# Sequence changes in a minibinder against an insect Ig-like domain

The target is an Ig-like domain-containing protein from Neoptera, and the sequence used may represent a single domain.

Target sequence: MFSGVIFLTLLLGVRAEDDTSGPVFVREPPNRIDFSNTTGAVVECSAHGNPTPDIIWVRSDGTAVGDVPGLRQVLANGNLVFPPFRAEDYRQEVHAQVYVCLAKNSVGSVHSRDVNVRAGWW

The binder is a helical minibinder of 93 residues.

Starting sequence: SAELEALLREIEELLREMLAILQRAAASPDEELSEEQQREFGRIMERLHRASKRAGVSGGAVFESLMDLLAENGVTSPKVLEFVDNMFFFPGP

Co-folded model of the target and the binder:
């Protein structure tokens, strides 16, 4: 029969392990973002989990999305930003693209709905 | 405010003028806008752009309103819908 100190230590250990959880979206991006090249857009994506999940943006084929100077930025907070841009700087592969947000931690991963992004002239 | 209400009424009127042009084009034999209809649509688009900027209405909201109006009125012609997309958006894939 173990002492109360040993038994309490084991219970605390079990409770600490039970505190981990896989990612769940808090702000899941919408299926469609239409925006003007004169205003730009911010696409929010955030998730809850323990450990805190990482946010990664990918194309529909799963390839990672990175920064394109002046046209697309992935922020540390997980948001995808399309700055305002001149019509001559339009890039179809950036501004008319399907994106997906992934949330990952050591426990698991989830992906968002498809995010159909389209820029317009105004 | 009274100014905002007037701008929103102007936006609605302009969207209905666009609808009328698009309905006529959709009912035409080739389901295309004539050159005159395209110029008329373009002039309305310019007025719409100015009114929406003054009212603080996003271009996305304006586009969605037009698309809702087209759907409500049975305008489904792919050629007409493509013309509308080309007036609002950069070329897609």
């Amino acid at each position: 029969m173990f002492s109360g100190v040993i038994f309490l230590t084991l219970l605390l250990g079990v409770r600490a392990e039970d505190d981990t959880s896989g990612p769940v979206f808090v702000r899941e991006p919408p299926n469609r973002i239409d925006f003007s090249n004169t205003t730009g857009a911010v696409v929010e994506c955030s998730a809850h989990g323990n450990p805190t999940p990482d946010i990664i943006w990918v194309r529909s084929d799963g390839t990672a999305v990175g920064d394109v100077p002046g046209l697309r930025q992935v922020l540390a907070n997980g948001n995808l930003v399309f700055p305002p841009f001149r019509a001559e700087d339009y890039r179809q592969e950036v501004h008319a693209q399907v994106y997906v947000c992934l949330a990952k931690n050591s426990v698991g991963s989830v992906h968002s709905r498809d995010v159909n992004v389209r820029a317009g002239w105004w | 405010s009274a100014e905002l209400e007037a701008l929103l009424r102007e936006i609605e009127e302009l969207l209905r003028e666009m609808l009328a042009i698009l309905q006529r084009a959709a009912a035409s034999p080739d389901e295309e806008l004539s050159e005159e209809q395209q110029r008329e649509f373009g002039r309305i688009m310019e007025r719409l752009h100015r009114a929406s900027k003054r009212a603080g209405v996003s271009g996305g909201a304006v586009f969605e309103s037009l698309m809702d109006l087209l759907a409500e009125n049975g305008v489904t012609s792919p050629k007409v819908l493509e013309f509308v997309d080309n007036m609002f958006f950069f070329p897609g894939p």

The target site includes the strand segments D34–S36 and R118–G120, loop residues such as N37, F85, Y90, W121 and W122, and the helical residue A87. All structures and binding outcomes described here are computational estimates, with no measurement behind them. Each variant is made from, and compared with, the best design so far, called the working design.

## 1. M45Q

Binder M45, in helix 2, becomes a polar glutamine. Its original contacts are unknown because the starting design cannot be placed reliably on the target. Predicted affinity is about the same, and M45 stays. Q45 only grazes target W121, perhaps too lightly to matter.

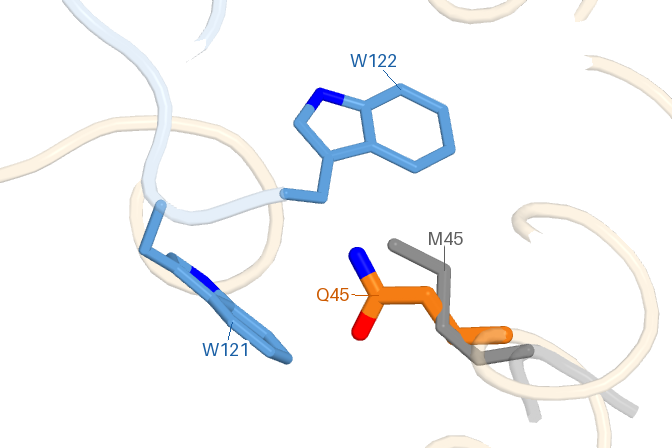
M45Q near target W121 and W122, with the old side chain in gray, the new one in orange and target residues in blue. Throughout, dashed lines are the polar contacts of just the one model drawn; the text goes by what most predictions agree on, which may be fewer bonds.

## 2. V62K and F89W

V62K adds a positive charge to binder helix 3, while F89W enlarges an aromatic loop residue. Neither original residue has dependable contacts. The predicted effect is neutral, and neither change is kept. The binder's placement remains uncertain, and the individual effects cannot be separated.

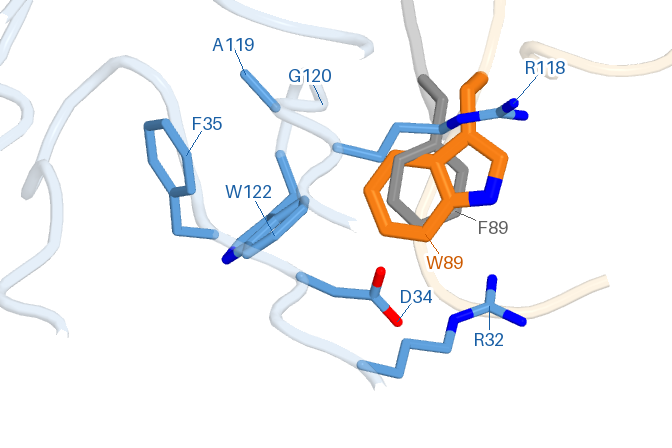
F89W with nearby target residues including D34, F35, R118 and W122.

## 3. F90G

Binder loop residue F90, whose partners are unresolved, loses its side chain. This is expected to reduce affinity, so F90 stays. No reliable arrangement emerges to show whether the missing ring or the added flexibility is responsible.

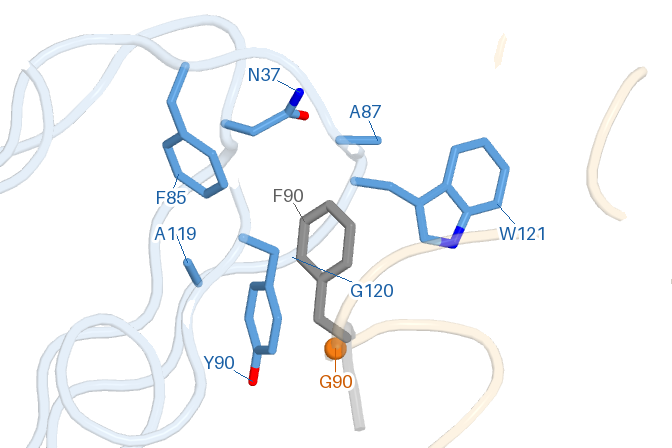
F90G with target residues including F85, Y90 and W121.

## 4. F90W

The same binder phenylalanine, still without defined contacts, becomes a larger tryptophan. The predicted effect is negative, and the change is dropped. Placement is again uncertain, although the glycine and tryptophan results together may indicate a preference for phenylalanine's size.

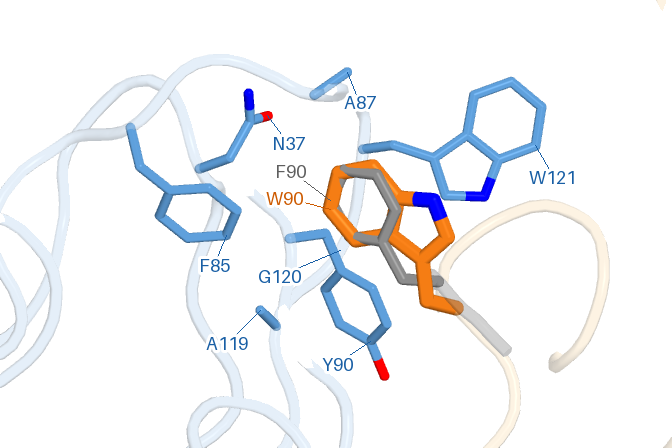
F90W with target residues including N37, F85, Y90 and W121.

## 5. G92P

Proline replaces the flexible binder loop residue G92, which has no established partners. By the model, the variant is about as likely to bind, and the starting sequence remains the working design. Restricting this loop is not enough here to define a binding orientation.

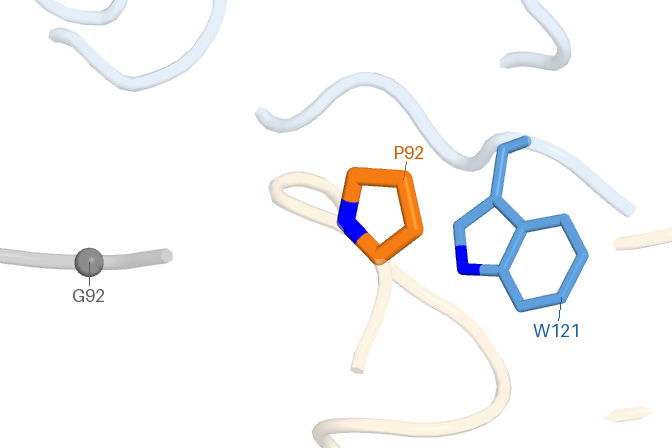
G92P near target W121, with the old binder superimposed on the new pose.

## 6. F63Y

Binder F63, in helix 3 and without assignable contacts, gains a hydroxyl group. The change is expected to enhance affinity and enters the working design. Y63 forms a hydrogen bond to target R118. Phenylalanine has no hydroxyl to offer, so this new polar link plausibly helps to orient the binder.

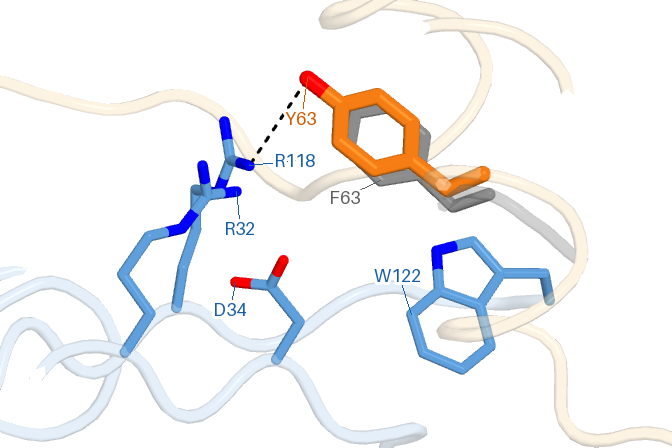
F63Y with target R32, D34, R118 and W122.

## 7. G60V and A61E

Neighboring residues in binder helix 3 change together, G60 to valine and A61 to glutamate. Neither touches the target consistently beforehand. The predicted effect is strongly positive, and both changes are carried forward.

V60 rests against target D34, F35 and S36, and its backbone hydrogen-bonds to S36, while E61 finds no regular partner. Elsewhere, binder S52 and S58 gain hydrogen bonds to target W122 and S36, respectively, and binder G59 pairs its backbone with that of target W122. Valine may supply a missing packing surface, and replacing glycine may steady the helix, but a contribution from E61 cannot be excluded.

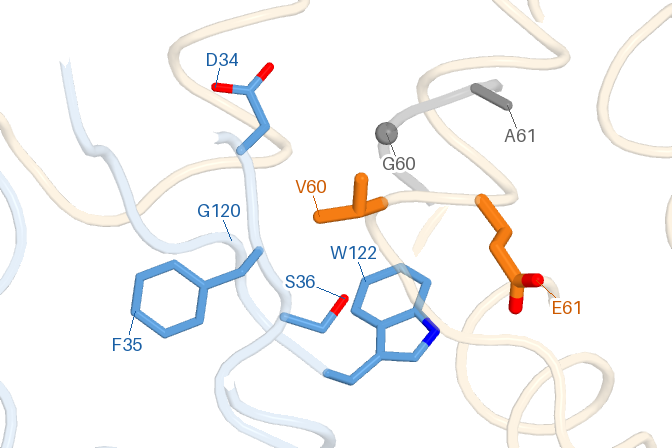
G60V and A61E with target D34, F35, S36, G120 and W122.

## 8. Y63W

Binder Y63, the hydrogen-bond partner of target R118, becomes tryptophan. Affinity is expected to be essentially unchanged, and tyrosine stays. W63 lies against target D34 instead, so the new packing may offset the lost bond.

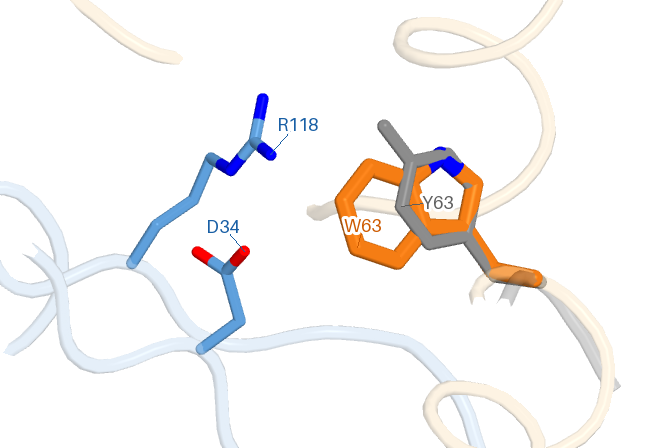
Y63W with target D34 and R118.

## 9. F90N

Asparagine replaces binder F90. In the working design, this loop residue nestles among target N37, F85, A87, Y90, A119, G120 and W121, and shares a backbone hydrogen bond with A119. By the model, the variant is far less likely to bind, and it is discarded.

N90 makes no lasting contact. Binder P91 now meets target W121, but hydrogen bonds are lost from binder S58 and V60 to target S36 and from binder F88 to target W121. A small polar amide probably cannot replace a ring that anchors the loop in this largely nonpolar pocket.

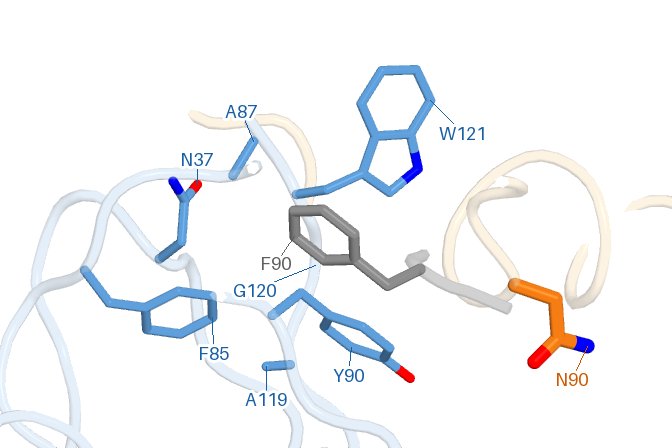
F90N with target residues including F85, A87, Y90 and A119.

## 10. P91R

Binder loop residue P91, whose backbone hydrogen-bonds to target Y90, becomes arginine. The predicted effect is negligible, so proline is retained. R91 merely brushes target Y90, suggesting that neither the proline ring nor that bond is essential.

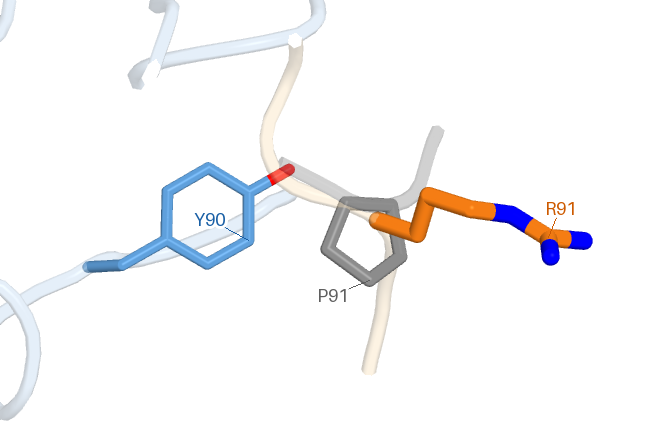
P91R beside target Y90.

## 11. F88A

Binder F88, in helix 4, is cut back to alanine. The original residue leans on target W122 and forms a backbone-to-backbone hydrogen bond with target W121. The change is expected to reduce affinity sharply and is not kept. The binder can no longer be placed with confidence. Alanine has the same backbone groups, so the ring probably provides packing that holds this segment in position.

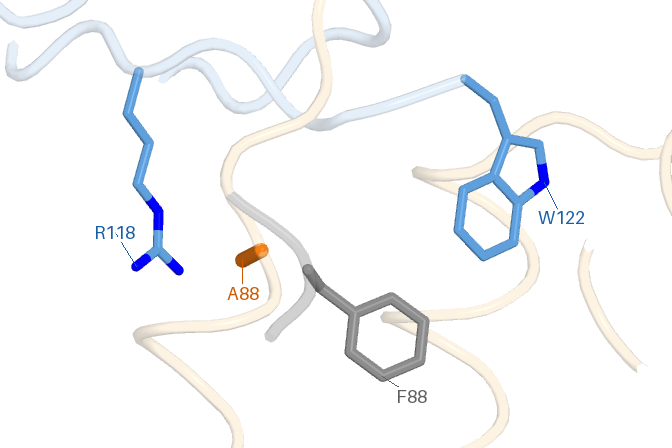
F88A near target R118 and W122, with the variant superimposed on the earlier design's pose.

## 12. G92P

Proline is tried again at binder G92, whose backbone now hydrogen-bonds to target Q92. The predicted effect is positive, and P92 joins the working design.

Binder P92 and P93 both settle against target W121, and the backbone of binder M87 gains a hydrogen bond to it. The bond to target Q92 disappears, as do those from binder S58 and V60 to target S36 and from binder P91 to target Y90. Packing a stiffer loop around the tryptophan appears to outweigh these losses. The same change is neutral in variant 5, so its benefit likely depends on the intervening helix 3 changes.

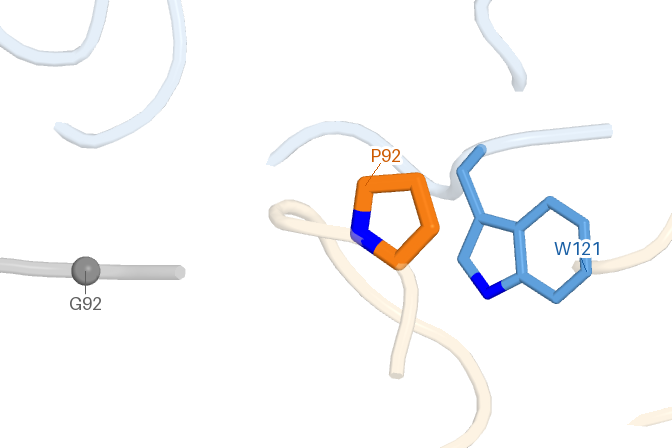
G92P and target W121, with the old binder overlaid on the new pose.

## 13. V60L and M87Q

Binder V60, which contacts target D34, F35 and S36, becomes leucine. Binder M87, in helix 4 with its backbone bonded to target W121, becomes glutamine. The variant is less likely to bind, by the model, and both changes are dropped.

L60 keeps target D34 and F35 but loses S36, whereas Q87 preserves the backbone bond. Leucine may fit the strand less well, although losing methionine's nonpolar side chain could also contribute.

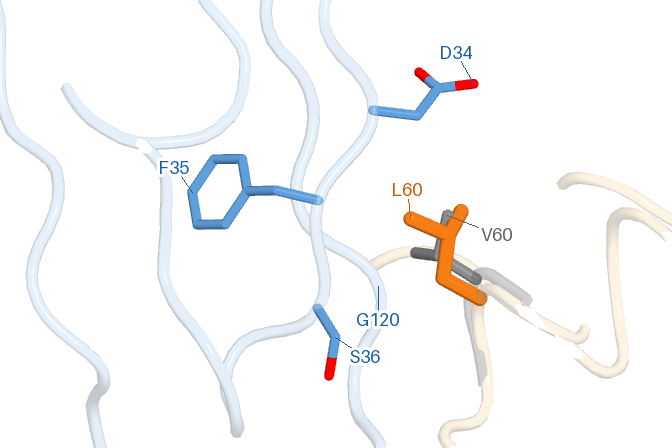
V60L with target D34, F35, S36 and G120.

## 14. D85V

Valine replaces binder D85, a helix 4 residue that forms a salt bridge with target R118. The predicted effect is strongly negative, and aspartate stays. V85 has no consistent partner, and the binder adopts a different pose. The charge pair therefore seems to help set the binder's orientation.

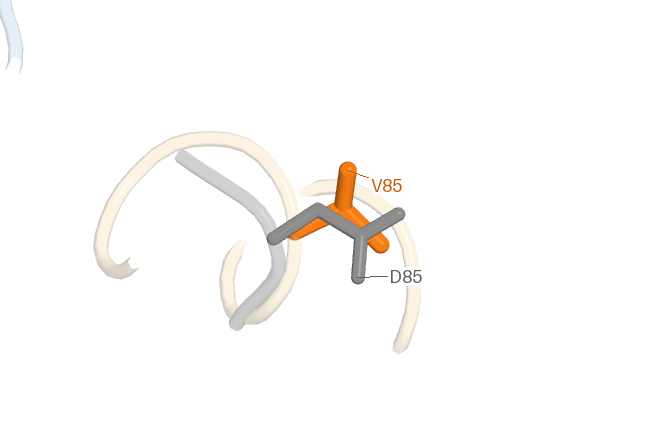
D85V, with the old binder overlaid on the new pose and no target residue near enough to draw.

## 15. V60T

Binder V60, seated on target D34, F35 and S36, becomes threonine, exchanging a methyl group for a hydroxyl. A large reduction in affinity is expected, and V60 is retained.

T60 only skims those residues. In helix 2, binder H49 loses its packing with target W121, and binder S52 its hydrogen bond to target W122. Because valine and threonine are similar in shape, the result points to a need for nonpolar surface here.

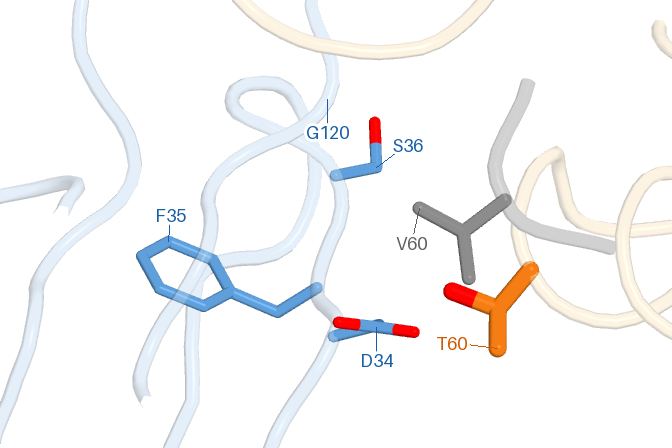
V60T beside target D34, F35, S36 and G120.

## 16. G59F

Binder G59, in helix 3, shares a backbone hydrogen bond with target W122 and is changed to phenylalanine. By the model, binding becomes much less likely, so glycine stays.

F59 contacts target F35, S36, G120 and W122, but the backbone bond is gone. Binder H49, S52 and V60 also lose their interactions with target W121, W122 and F35, respectively. The ring probably acts as a wedge where glycine allows close approach.

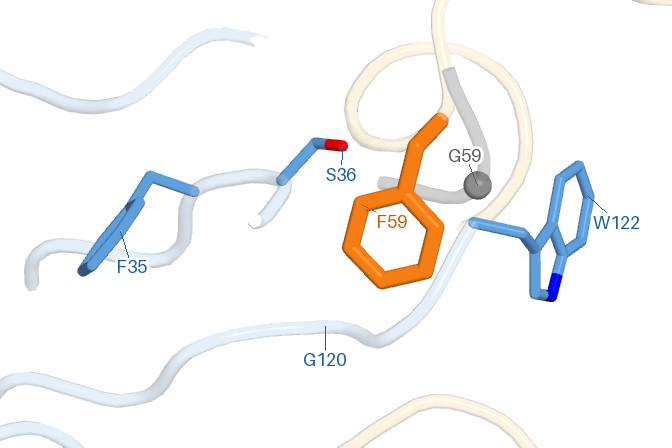
G59F with target F35, S36, G120 and W122.

## 17. F90L

Leucine replaces binder F90, which occupies the pocket lined by target N37, F85, A87, Y90 and A119–W121. The change is expected to reduce affinity greatly and is not adopted.

L90 keeps most of these contacts, including the backbone bond to target A119, but no longer reaches N37 or A87. Binder H49 loses its packing on target W121, binder M87 its bond to that residue, and binder F89 its contact with target A119. New links from binder P91 to target Y90 and from binder P93 to target Q92 do not compensate. Since glycine, tryptophan and asparagine also fare worse, the pocket seems to favor phenylalanine's particular size and shape.

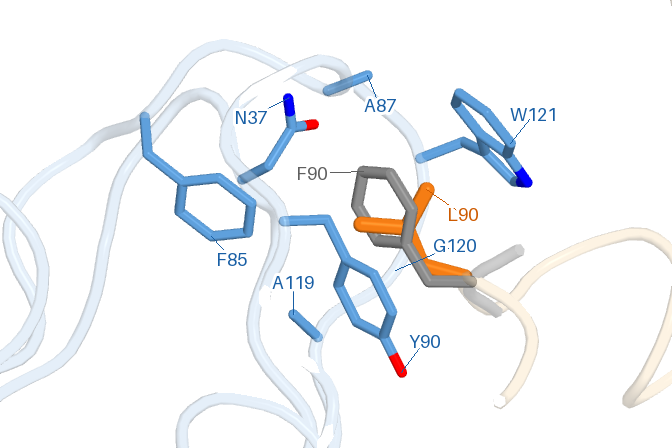
F90L with target residues including N37, F85, A87 and Y90.

## The final design and the target's preferences

The best design overall is variant 12, which carries G60V, A61E, F63Y and G92P. By the model, it is far more likely to bind than the starting design, and its interface is predicted with confidence.

Final sequence: SAELEALLREIEELLREMLAILQRAAASPDEELSEEQQREFGRIMERLHRASKRAGVSGVEVYESLMDLLAENGVTSPKVLEFVDNMFFFPPP

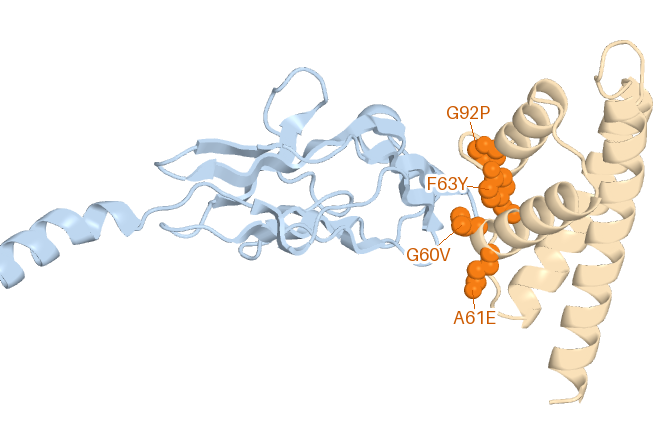
The whole final complex, with the target in pale blue, the binder in pale orange and side chains that differ from the start as orange spheres.

The predictions favor a binder that surrounds target W121 and W122, here using M45, H49, S52, F88, P92 and P93. Backbone hydrogen bonds from binder G59, M87, F88 and F90 secure the same stretch of the target, from A119 to W122, while binder F89 lies against target D34 and R118–G120.

On the binder, they favor phenylalanine at 90 to fill the pocket, a large nonpolar side chain such as phenylalanine at 88, glycine at 59 for close approach, and valine at 60 against the target strand. An acidic residue at 85 pairs with target R118. Tyrosine and tryptophan serve about equally at 63, position 91 tolerates arginine, and proline at 92 helps once the rest of the interface is established.

The changes to avoid, according to the predictions, are bulk at 59, polarity at 60, loss of the charge at 85, truncation at 88, and smaller, larger or polar replacements for F90.